# Designing an antibody against elongation factor 1-beta

The target is elongation factor 1-beta from TACK group archaea: MALINIIYKIMPSEPGEELASKIVSSIRDRVKSLNATLRDYKIEPLAFGLYTIKVLFTVPEEDDNVIDSLEDILRNTSGVSSIEVVGMTRL

The starting antibody Fv, numbered sequentially along each chain: VH: QVQLQQSGAELVRPGASVTLSCKASGYTGKRRMMHWVKQTPVHGLEWIGTIAAGPGWIAYNQKFKGKAILTAGKSSSTAYMELRSLTSEDSAVYYCTGFYGTDEYWGQGTLVTVSA VL: DVVMTQTPLSLPVSLGDQASISCRSSQSLEDQFPLSLEHWYLQKPGQSPNLLIYKTSNLFSGVPDRFSGSGSGTDFTLKISRVEAEDLGVYFCSQESPDNTTFGGGTKLEIK

The predicted pose of the binder on its target:
Amino acid sequence: MALINIIYKIMPSEPGEELASKIVSSIRDRVKSLNATLRDYKIEPLAFGLYTIKVLFTVPEEDDNVIDSLEDILRNTSGVSSIEVVGMTRL
Amino acid sequence: QVQLQQSGAELVRPGASVTLSCKASGYTGKRRMMHWVKQTPVHGLEWIGTIAAGPGWIAYNQKFKGKAILTAGKSSSTAYMELRSLTSEDSAVYYCTGFYGTDEYWGQGTLVTVSA
Amino acid sequence: DVVMTQTPLSLPVSLGDQASISCRSSQSLEDQFPLSLEHWYLQKPGQSPNLLIYKTSNLFSGVPDRFSGSGSGTDFTLKISRVEAEDLGVYFCSQESPDNTTFGGGTKLEIK
Repeated sequence: MALINIIYKIMPSEPGEELASKIVSSIRDRVKSLNATLRDYKIEPLAFGLYTIKVLFTVPEEDDNVIDSLEDILRNTSGVSSIEVVGMTRL
Repeated sequence: QVQLQQSGAELVRPGASVTLSCKASGYTGKRRMMHWVKQTPVHGLEWIGTIAAGPGWIAYNQKFKGKAILTAGKSSSTAYMELRSLTSEDSAVYYCTGFYGTDEYWGQGTLVTVSA
Repeated sequence: DVVMTQTPLSLPVSLGDQASISCRSSQSLEDQFPLSLEHWYLQKPGQSPNLLIYKTSNLFSGVPDRFSGSGSGTDFTLKISRVEAEDLGVYFCSQESPDNTTFGGGTKLEIK
């Protein structure tokens, strides 16, 4: 089964590094039942106390259910304003 | 047997736009990532961006944002790259490439020449 | 961007020689987010590039075992134990991540 690596950029709804950290912790907990692996993340300052979050996931390339469920979890996690795919590779 | 077939050579003027195509034949699976790569003697190989037509994902090298626009046909068997506002710096051979199953495939390359 | 620097730019050899090509990254690939992986490609004359070695040391399907790759961090090496005529062409290293792929400038392996 082919796996792909995806980076999502996540925009928190409010300023603060603490909120960004809570979002990552919540995502980690909420994705445990999926066939999707959180490989790494990075919390980066943007401006005016706002932070962005990049999360690196490995997912099955051809499993629409896993991918859809992951993106629903990301979008619906408390404190998340938006998500965007910013990178992908196959390996 | 998978084959990536690219569109033919282009001779274009500065300021114009051009659209290159890459058709994957011989494969019927879902979700295909197609990468685009630029090759010049001066800069060697440069990754332009990647498109996964099934989910609609597109990622760009920041250097090529606004220069290149990646799209895919309805069948997902053909990927397109539009190059906008051409200059002599855009003269290059452009490749499409990707994995189909466990194998790696490259198109034959499309030469773009930008000349006044 | 992570810059990949190859040496030498040209490598003249006789058939049967050993060959060694170096690739050095401007930043440790182990320290990158997202994690970067190092690969090697060969472009034979008149052809498109083809993957030879992925993830530093894994031979891609169909690649003879006279090729080997090694390295970590910033320093990577491709070796050919006995050069054959079909090995001639330009070798590129690369670092690959989901949003940041760069290639070395190439090393031309040619008969002296």

Every structure and outcome here comes from computational prediction, not from an experiment.

## Trial 1: heavy-chain Gly29 to Leu, light-chain Asp99 to Tyr

Problem: What do these larger side chains in CDR-H1 and CDR-L3 do?

Solution: They are predicted to be tolerated, leaving binding about the same. Leu29 loses glycine's faint contact with target Glu62. Tyr99 only grazes target Ile7 and Val86, where aspartate rested against Ile7. The starting sequence remains the working design.

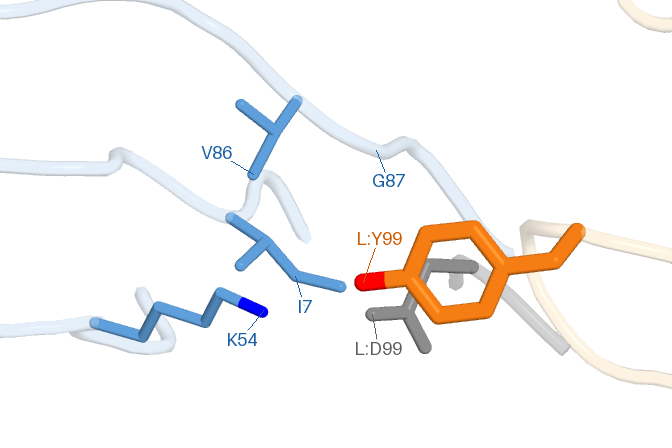
Light-chain Asp99 to Tyr near target Ile7 and Val86, with the old side chain gray, the new one orange and target residues blue. Each close-up shows one of several predicted models, with close polar atoms joined by dashes; a bond that most other predictions lack is treated as absent in the text.

## Trial 2: light-chain Pro98 to Ser

Problem: How does serine compare with proline in CDR-L3?

Solution: Predicted binding is weaker, so proline stays. Pro98 lies against target Ile7, Gly87, Met88 and Thr89, and hydrogen-bonds to Met88, backbone to backbone. The serine variant cannot be placed reliably, but a small polar side chain probably covers this largely nonpolar patch poorly.

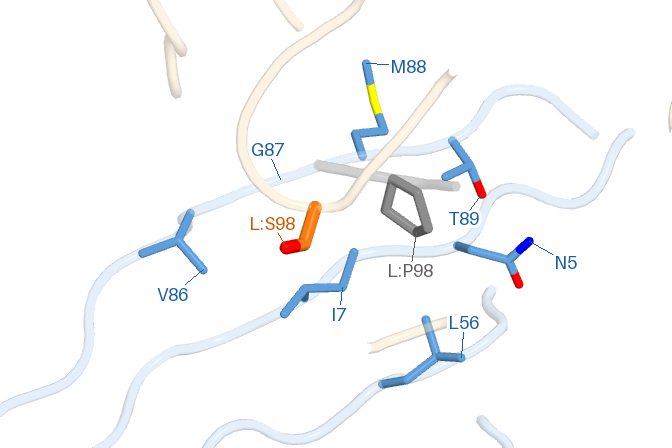
Light-chain Pro98 to Ser beside target Ile7, Gly87, Met88 and Thr89.

## Trial 3: heavy-chain Phe99 to Trp

Problem: What does a larger aromatic ring do in CDR-H3?

Solution: The mutation is predicted to be advantageous and enters the working design. Phenylalanine touches only target Arg90, while tryptophan also reaches Ile4 and Thr89, plausibly because its broader ring spans them. The antibody also repositions, and heavy-chain Trp57 gains a hydrogen bond to the target's Val86 backbone.

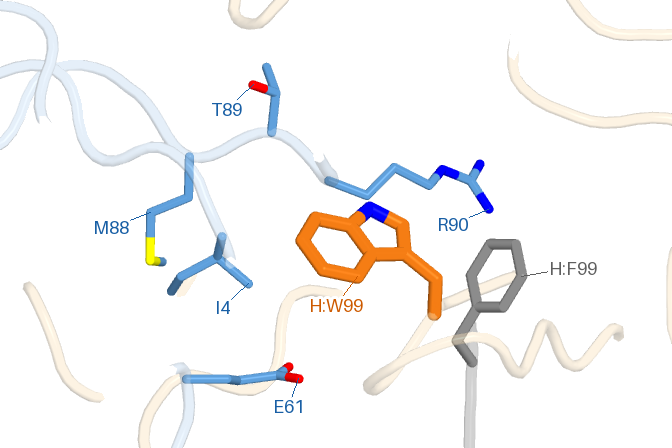
Heavy-chain Phe99 to Trp beside target Ile4, Thr89 and Arg90.

## Trial 4: light-chain Phe33 to Glu and Glu96 to Gly

Problem: What if CDR-L1 gains an acid while CDR-L3 loses one?

Solution: Predicted binding is far weaker, and neither mutation is kept. Phe33 covers target Asp40, Tyr41, Lys42, Lys54 and Leu56, while Glu96 forms a salt bridge with target Arg90. The variant's placement is uncertain, and losing either the ring or the charge pair could be responsible.

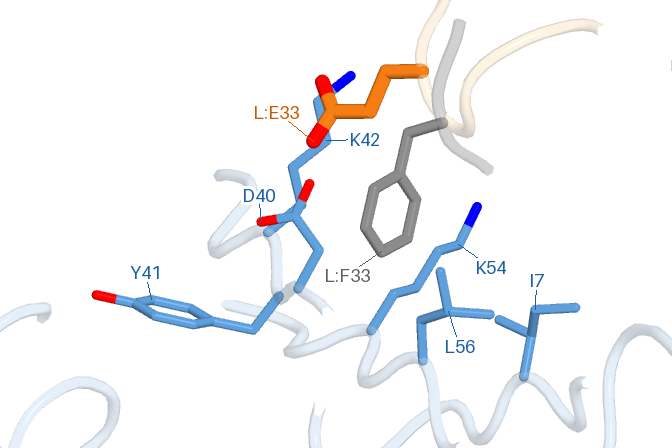
Light-chain Phe33 to Glu, overlaid on the earlier design's pose, near target Tyr41, Lys42, Lys54 and Leu56.

## Trial 5: heavy-chain Gly101 to Leu, light-chain Phe33 to Gly

Problem: How does adding bulk to CDR-H3 while removing it from CDR-L1 play out?

Solution: The pair is predicted to be severely damaging and is dropped. Leu101 keeps glycine's backbone hydrogen bond to target Glu61 and adds contact with Ala2 and Glu62. Gly33 abandons the target patch that phenylalanine covered, and heavy-chain Tyr100 loses target Glu62. The missing ring is again a suspect, though not isolated.

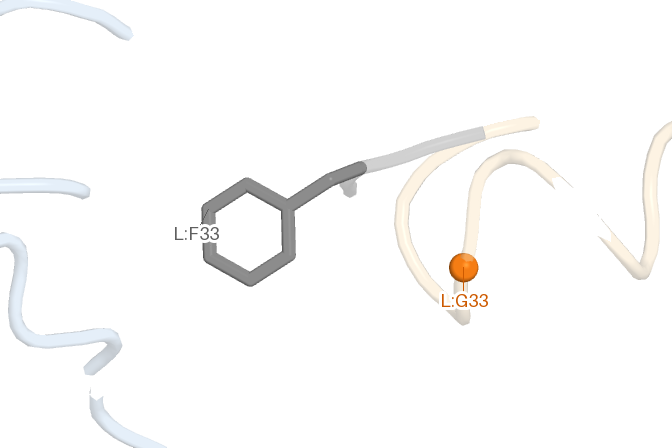
Light-chain Phe33 to Gly, with the old binder overlaid on the new pose and no target residue close enough to draw.

## Trial 6: heavy-chain Arg31 to Tyr

Problem: What happens when an aromatic replaces this CDR-H1 charge?

Solution: Predicted binding weakens, so arginine stays. Arg31 forms a salt bridge with target Asp64 and leans on Ile67 and Met88. Tyrosine touches target Ile4 and Ile67 and makes a backbone hydrogen bond to Arg90, but cannot supply the salt bridge. The antibody also moves, taking heavy-chain Trp99 off target Ile4 and Thr89, which may add to the cost.

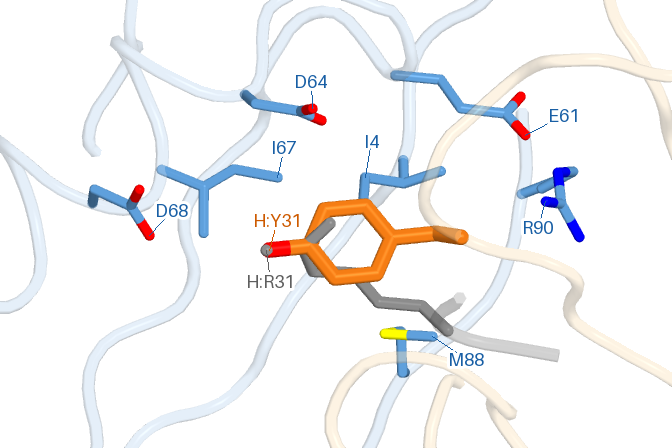
Heavy-chain Arg31 to Tyr among target Ile4, Asp64, Ile67 and Arg90.

## Trial 7: heavy-chain Arg31 to Ala

Problem: How does a small side chain fare at the same position?

Solution: Alanine is predicted to be damaging and is not adopted. Arginine's contacts give way to a backbone hydrogen bond with target Glu62. The binding orientation changes, and heavy-chain Lys30 also loses target Asp64. Both replacements leave position 31 without that aspartate, suggesting that engaging it matters.

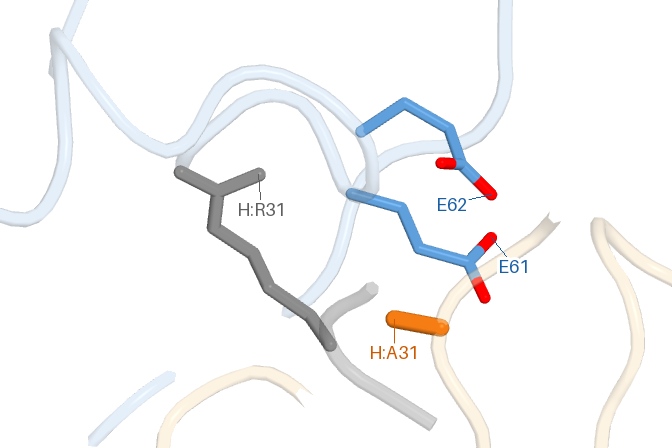
Heavy-chain Arg31 to Ala near target Glu61 and Glu62, with the old binder overlaid on the new pose.

## Trial 8: heavy-chain Trp57 to Ser

Problem: What follows from shrinking this CDR-H2 residue?

Solution: Binding is predicted to be weaker, and tryptophan remains. Trp57 lies along target Val86 and Gly87, hydrogen-bonding to the Val86 backbone. Serine instead touches target Val85 and bonds to its backbone. Since a hydrogen bond survives, reduced coverage of the strand is the likelier explanation.

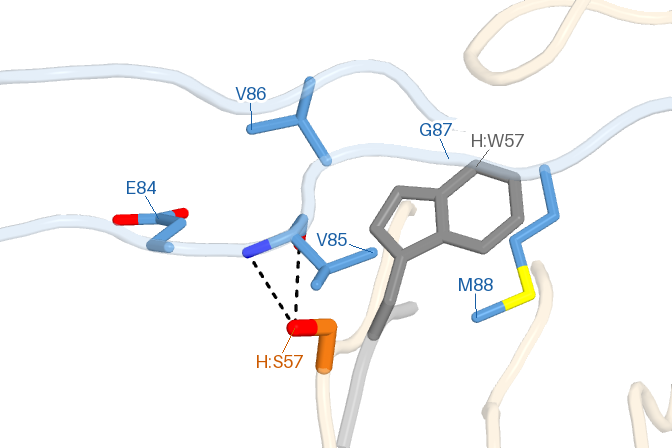
Heavy-chain Trp57 to Ser beside target Val85, Val86 and Gly87.

## Trial 9: heavy-chain Arg31 to Tyr, Pro55 to Val and Trp57 to Phe

Problem: What does Tyr31 do in CDR-H1 when two CDR-H2 mutations accompany it?

Solution: Predicted binding is stronger, and all three join the working design. Tyr31 now touches target Asp64 and Ile67 and hydrogen-bonds to Asp68, engaging the acidic helix without a salt bridge. Val55 keeps proline's contact with target Val85 but not Met88. Phe57 gives up tryptophan's hydrogen bond yet covers target Val85 through Gly87.

No single mutation can take the credit. Tyr31 was unfavorable alone, so its effect may depend on its neighbors.

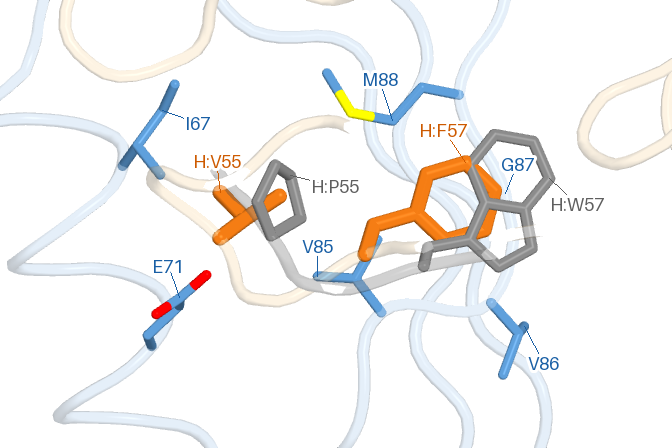
Heavy-chain Trp57 to Phe and Pro55 to Val beside target Val85, Val86, Gly87 and Met88.

## Trial 10: heavy-chain Gly101 to Phe

Problem: How does a ring fare at this CDR-H3 glycine?

Solution: It is predicted to be damaging, so glycine stays. Phe101 preserves the backbone hydrogen bond to target Glu61 and adds contact with Ala2, while light-chain His39 loses target Arg90. These small changes do not clearly explain the result.

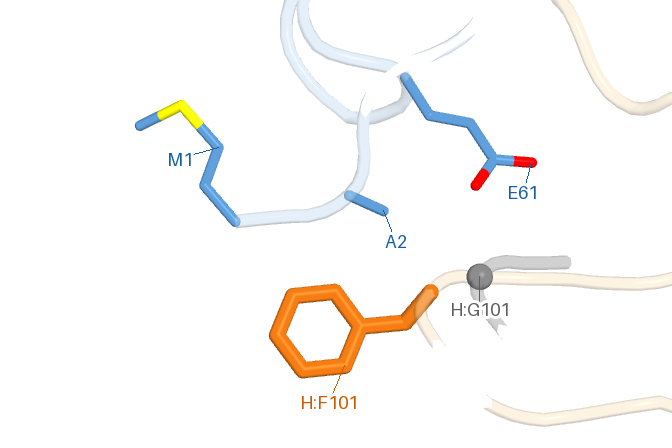
Heavy-chain Gly101 to Phe near target Met1, Ala2 and Glu61.

## Trial 11: light-chain Asp99 to Tyr

Problem: What does this CDR-L3 mutation do alone, in the current working design?

Solution: Predicted binding is essentially unchanged, and aspartate is retained. Where Asp99 skims target Val86, tyrosine settles against Ile7, Val86 and Gly87. Losses elsewhere, including the hydrogen bond from heavy-chain Tyr31 to target Asp68, may offset the added contact.

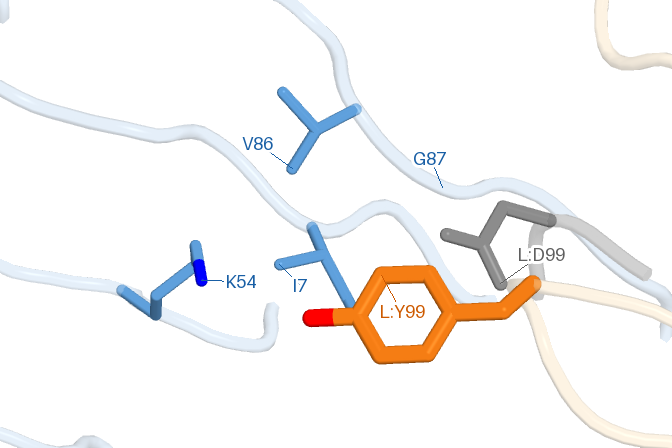
Light-chain Asp99 to Tyr beside target Ile7, Val86 and Gly87.

## Trial 12: heavy-chain Tyr27 to Asn and Glu104 to Ser, light-chain Leu37 to Glu

Problem: What is the combined effect of these polar replacements in CDR-H1, CDR-H3 and CDR-L1?

Solution: Predicted binding is much weaker, and all are discarded. Tyr27 touches target Glu62, Glu104 forms a salt bridge with target Arg90, and Leu37 rests against that same arginine. None of the replacements holds a lasting contact, even though Glu37 has the complementary charge. Stripping partners from Arg90 is a plausible cause, but the effects cannot be separated.

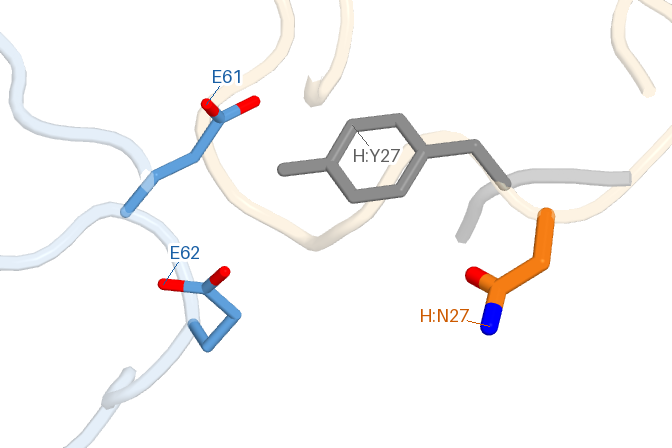
Heavy-chain Tyr27 to Asn near target Glu61 and Glu62.

## Trial 13: heavy-chain Gly101 to Pro

Problem: What does a rigid residue do at this CDR-H3 position?

Solution: Proline gives weaker predicted binding and is set aside. It touches target Ala2 and Arg90, but the backbone hydrogen bond to Glu61 disappears, and heavy-chain Trp99 loses target Ile4 and Thr89. Phenylalanine kept that bond and also fared worse, so glycine's small size or flexibility may be what counts.

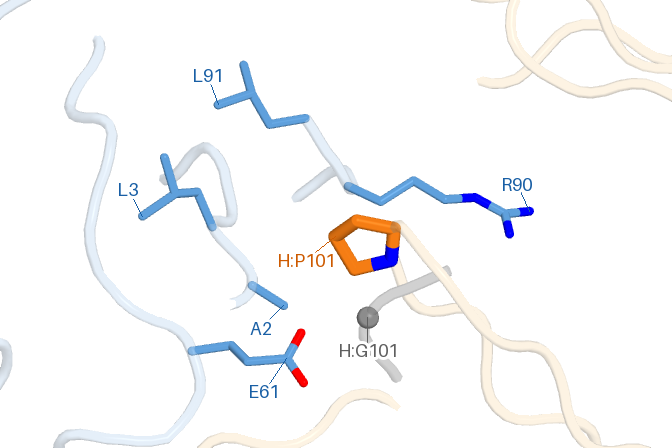
Heavy-chain Gly101 to Pro near target Ala2, Glu61 and Arg90.

## Trial 14: heavy-chain Trp99 to Phe and Glu104 to Gln, light-chain Asp99 to Asn

Problem: How do three conservative mutations in CDR-H3 and CDR-L3 add up?

Solution: They are predicted to be highly damaging, and the working design stands. Phe99 keeps target Arg90 but loses Ile4 and Thr89, reversing trial 3. Neutral Gln104 forfeits the salt bridge to target Arg90. Asn99 brushes target Val86 just as aspartate does, so the heavy-chain mutations are the likelier causes.

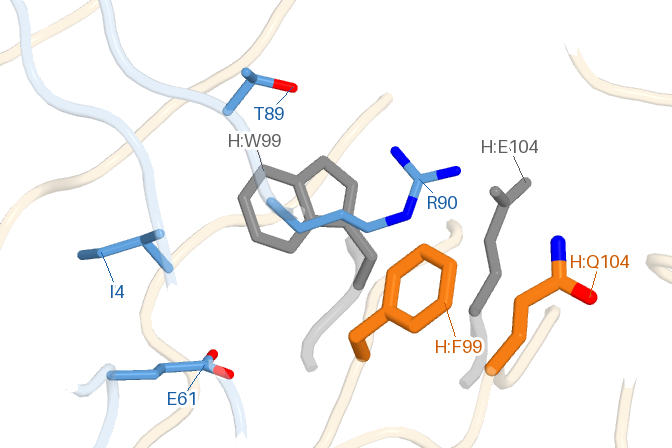
Heavy-chain Trp99 to Phe and Glu104 to Gln near target Ile4, Thr89 and Arg90.

## Trial 15: heavy-chain Lys30 to Arg, light-chain Pro98 to Met

Problem: What comes of lengthening these CDR-H1 and CDR-L3 side chains?

Solution: The pair is predicted to be advantageous, and both are kept. Lys30 touches target Asp64 but forms a salt bridge only with Asp68, whereas arginine's broad charged group pairs with both. Met98 retains target Ile7, Gly87 and the backbone bond to Met88, trading Thr89 for Lys54. Unlike serine, it keeps the position nonpolar. Either mutation, or both, could supply the gain.

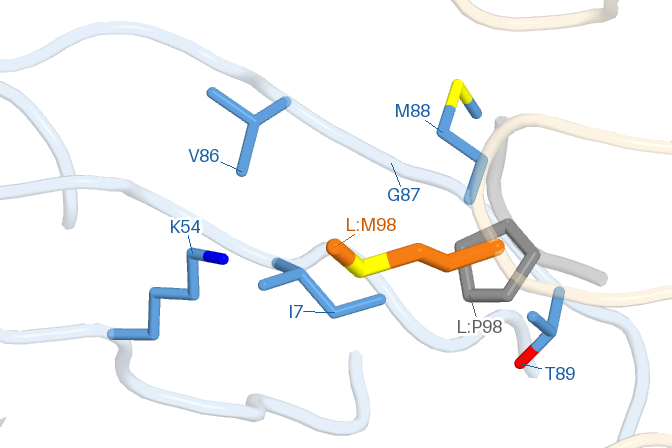
Light-chain Pro98 to Met beside target Ile7, Lys54, Gly87 and Met88.

## The final design

Trial 15 gives the best design, with a confidently modelled interface and far stronger predicted binding than the start. It carries heavy-chain Arg30, Tyr31, Val55, Phe57 and Trp99, plus light-chain Met98.

Its sequence: VH: QVQLQQSGAELVRPGASVTLSCKASGYTGRYRMMHWVKQTPVHGLEWIGTIAAGVGFIAYNQKFKGKAILTAGKSSSTAYMELRSLTSEDSAVYYCTGWYGTDEYWGQGTLVTVSA VL: DVVMTQTPLSLPVSLGDQASISCRSSQSLEDQFPLSLEHWYLQKPGQSPNLLIYKTSNLFSGVPDRFSGSGSGTDFTLKISRVEAEDLGVYFCSQESMDNTTFGGGTKLEIK

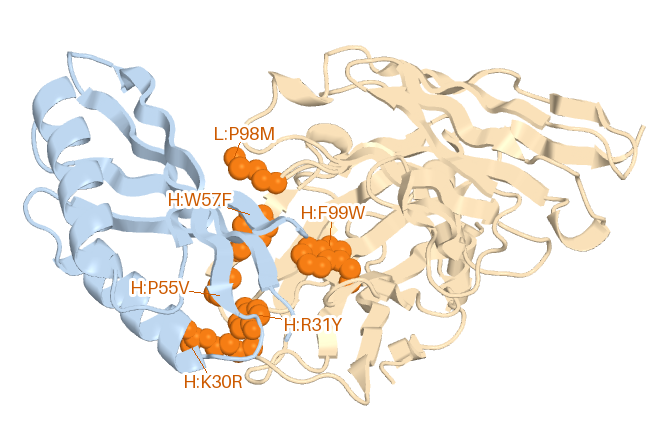
The final complex, with the target pale blue, the binder pale orange and side chains that differ from the start as orange spheres.

## What this target wants

The predictions favor surrounding target Arg90. The best-isolated gain is tryptophan at heavy-chain 99, which also reaches target Ile4 and Thr89. Acids at heavy-chain 104 and light-chain 96 pair with the arginine, and light-chain Leu37 flanks it, though these were only changed in combinations.

At target Asp64 and Asp68, the predictions favor a positive charge at heavy-chain 30. Its neighbor at 31 needs a long side chain that reaches Ile67: arginine, or tyrosine alongside Val55 and Phe57.

Along target Val85 to Met88 and nearby Ile7, they favor an aromatic at heavy-chain 57 and a nonpolar residue at light-chain 98 that preserves the backbone hydrogen bond. Light-chain Phe33 appears worth keeping against target Tyr41, Lys42 and Lys54.

They disfavor serine at heavy-chain 57 or light-chain 98, removing Arg90's partners, and bulk or rigidity at heavy-chain Gly101. Light-chain 99 accepts aspartate or tyrosine with little predicted difference.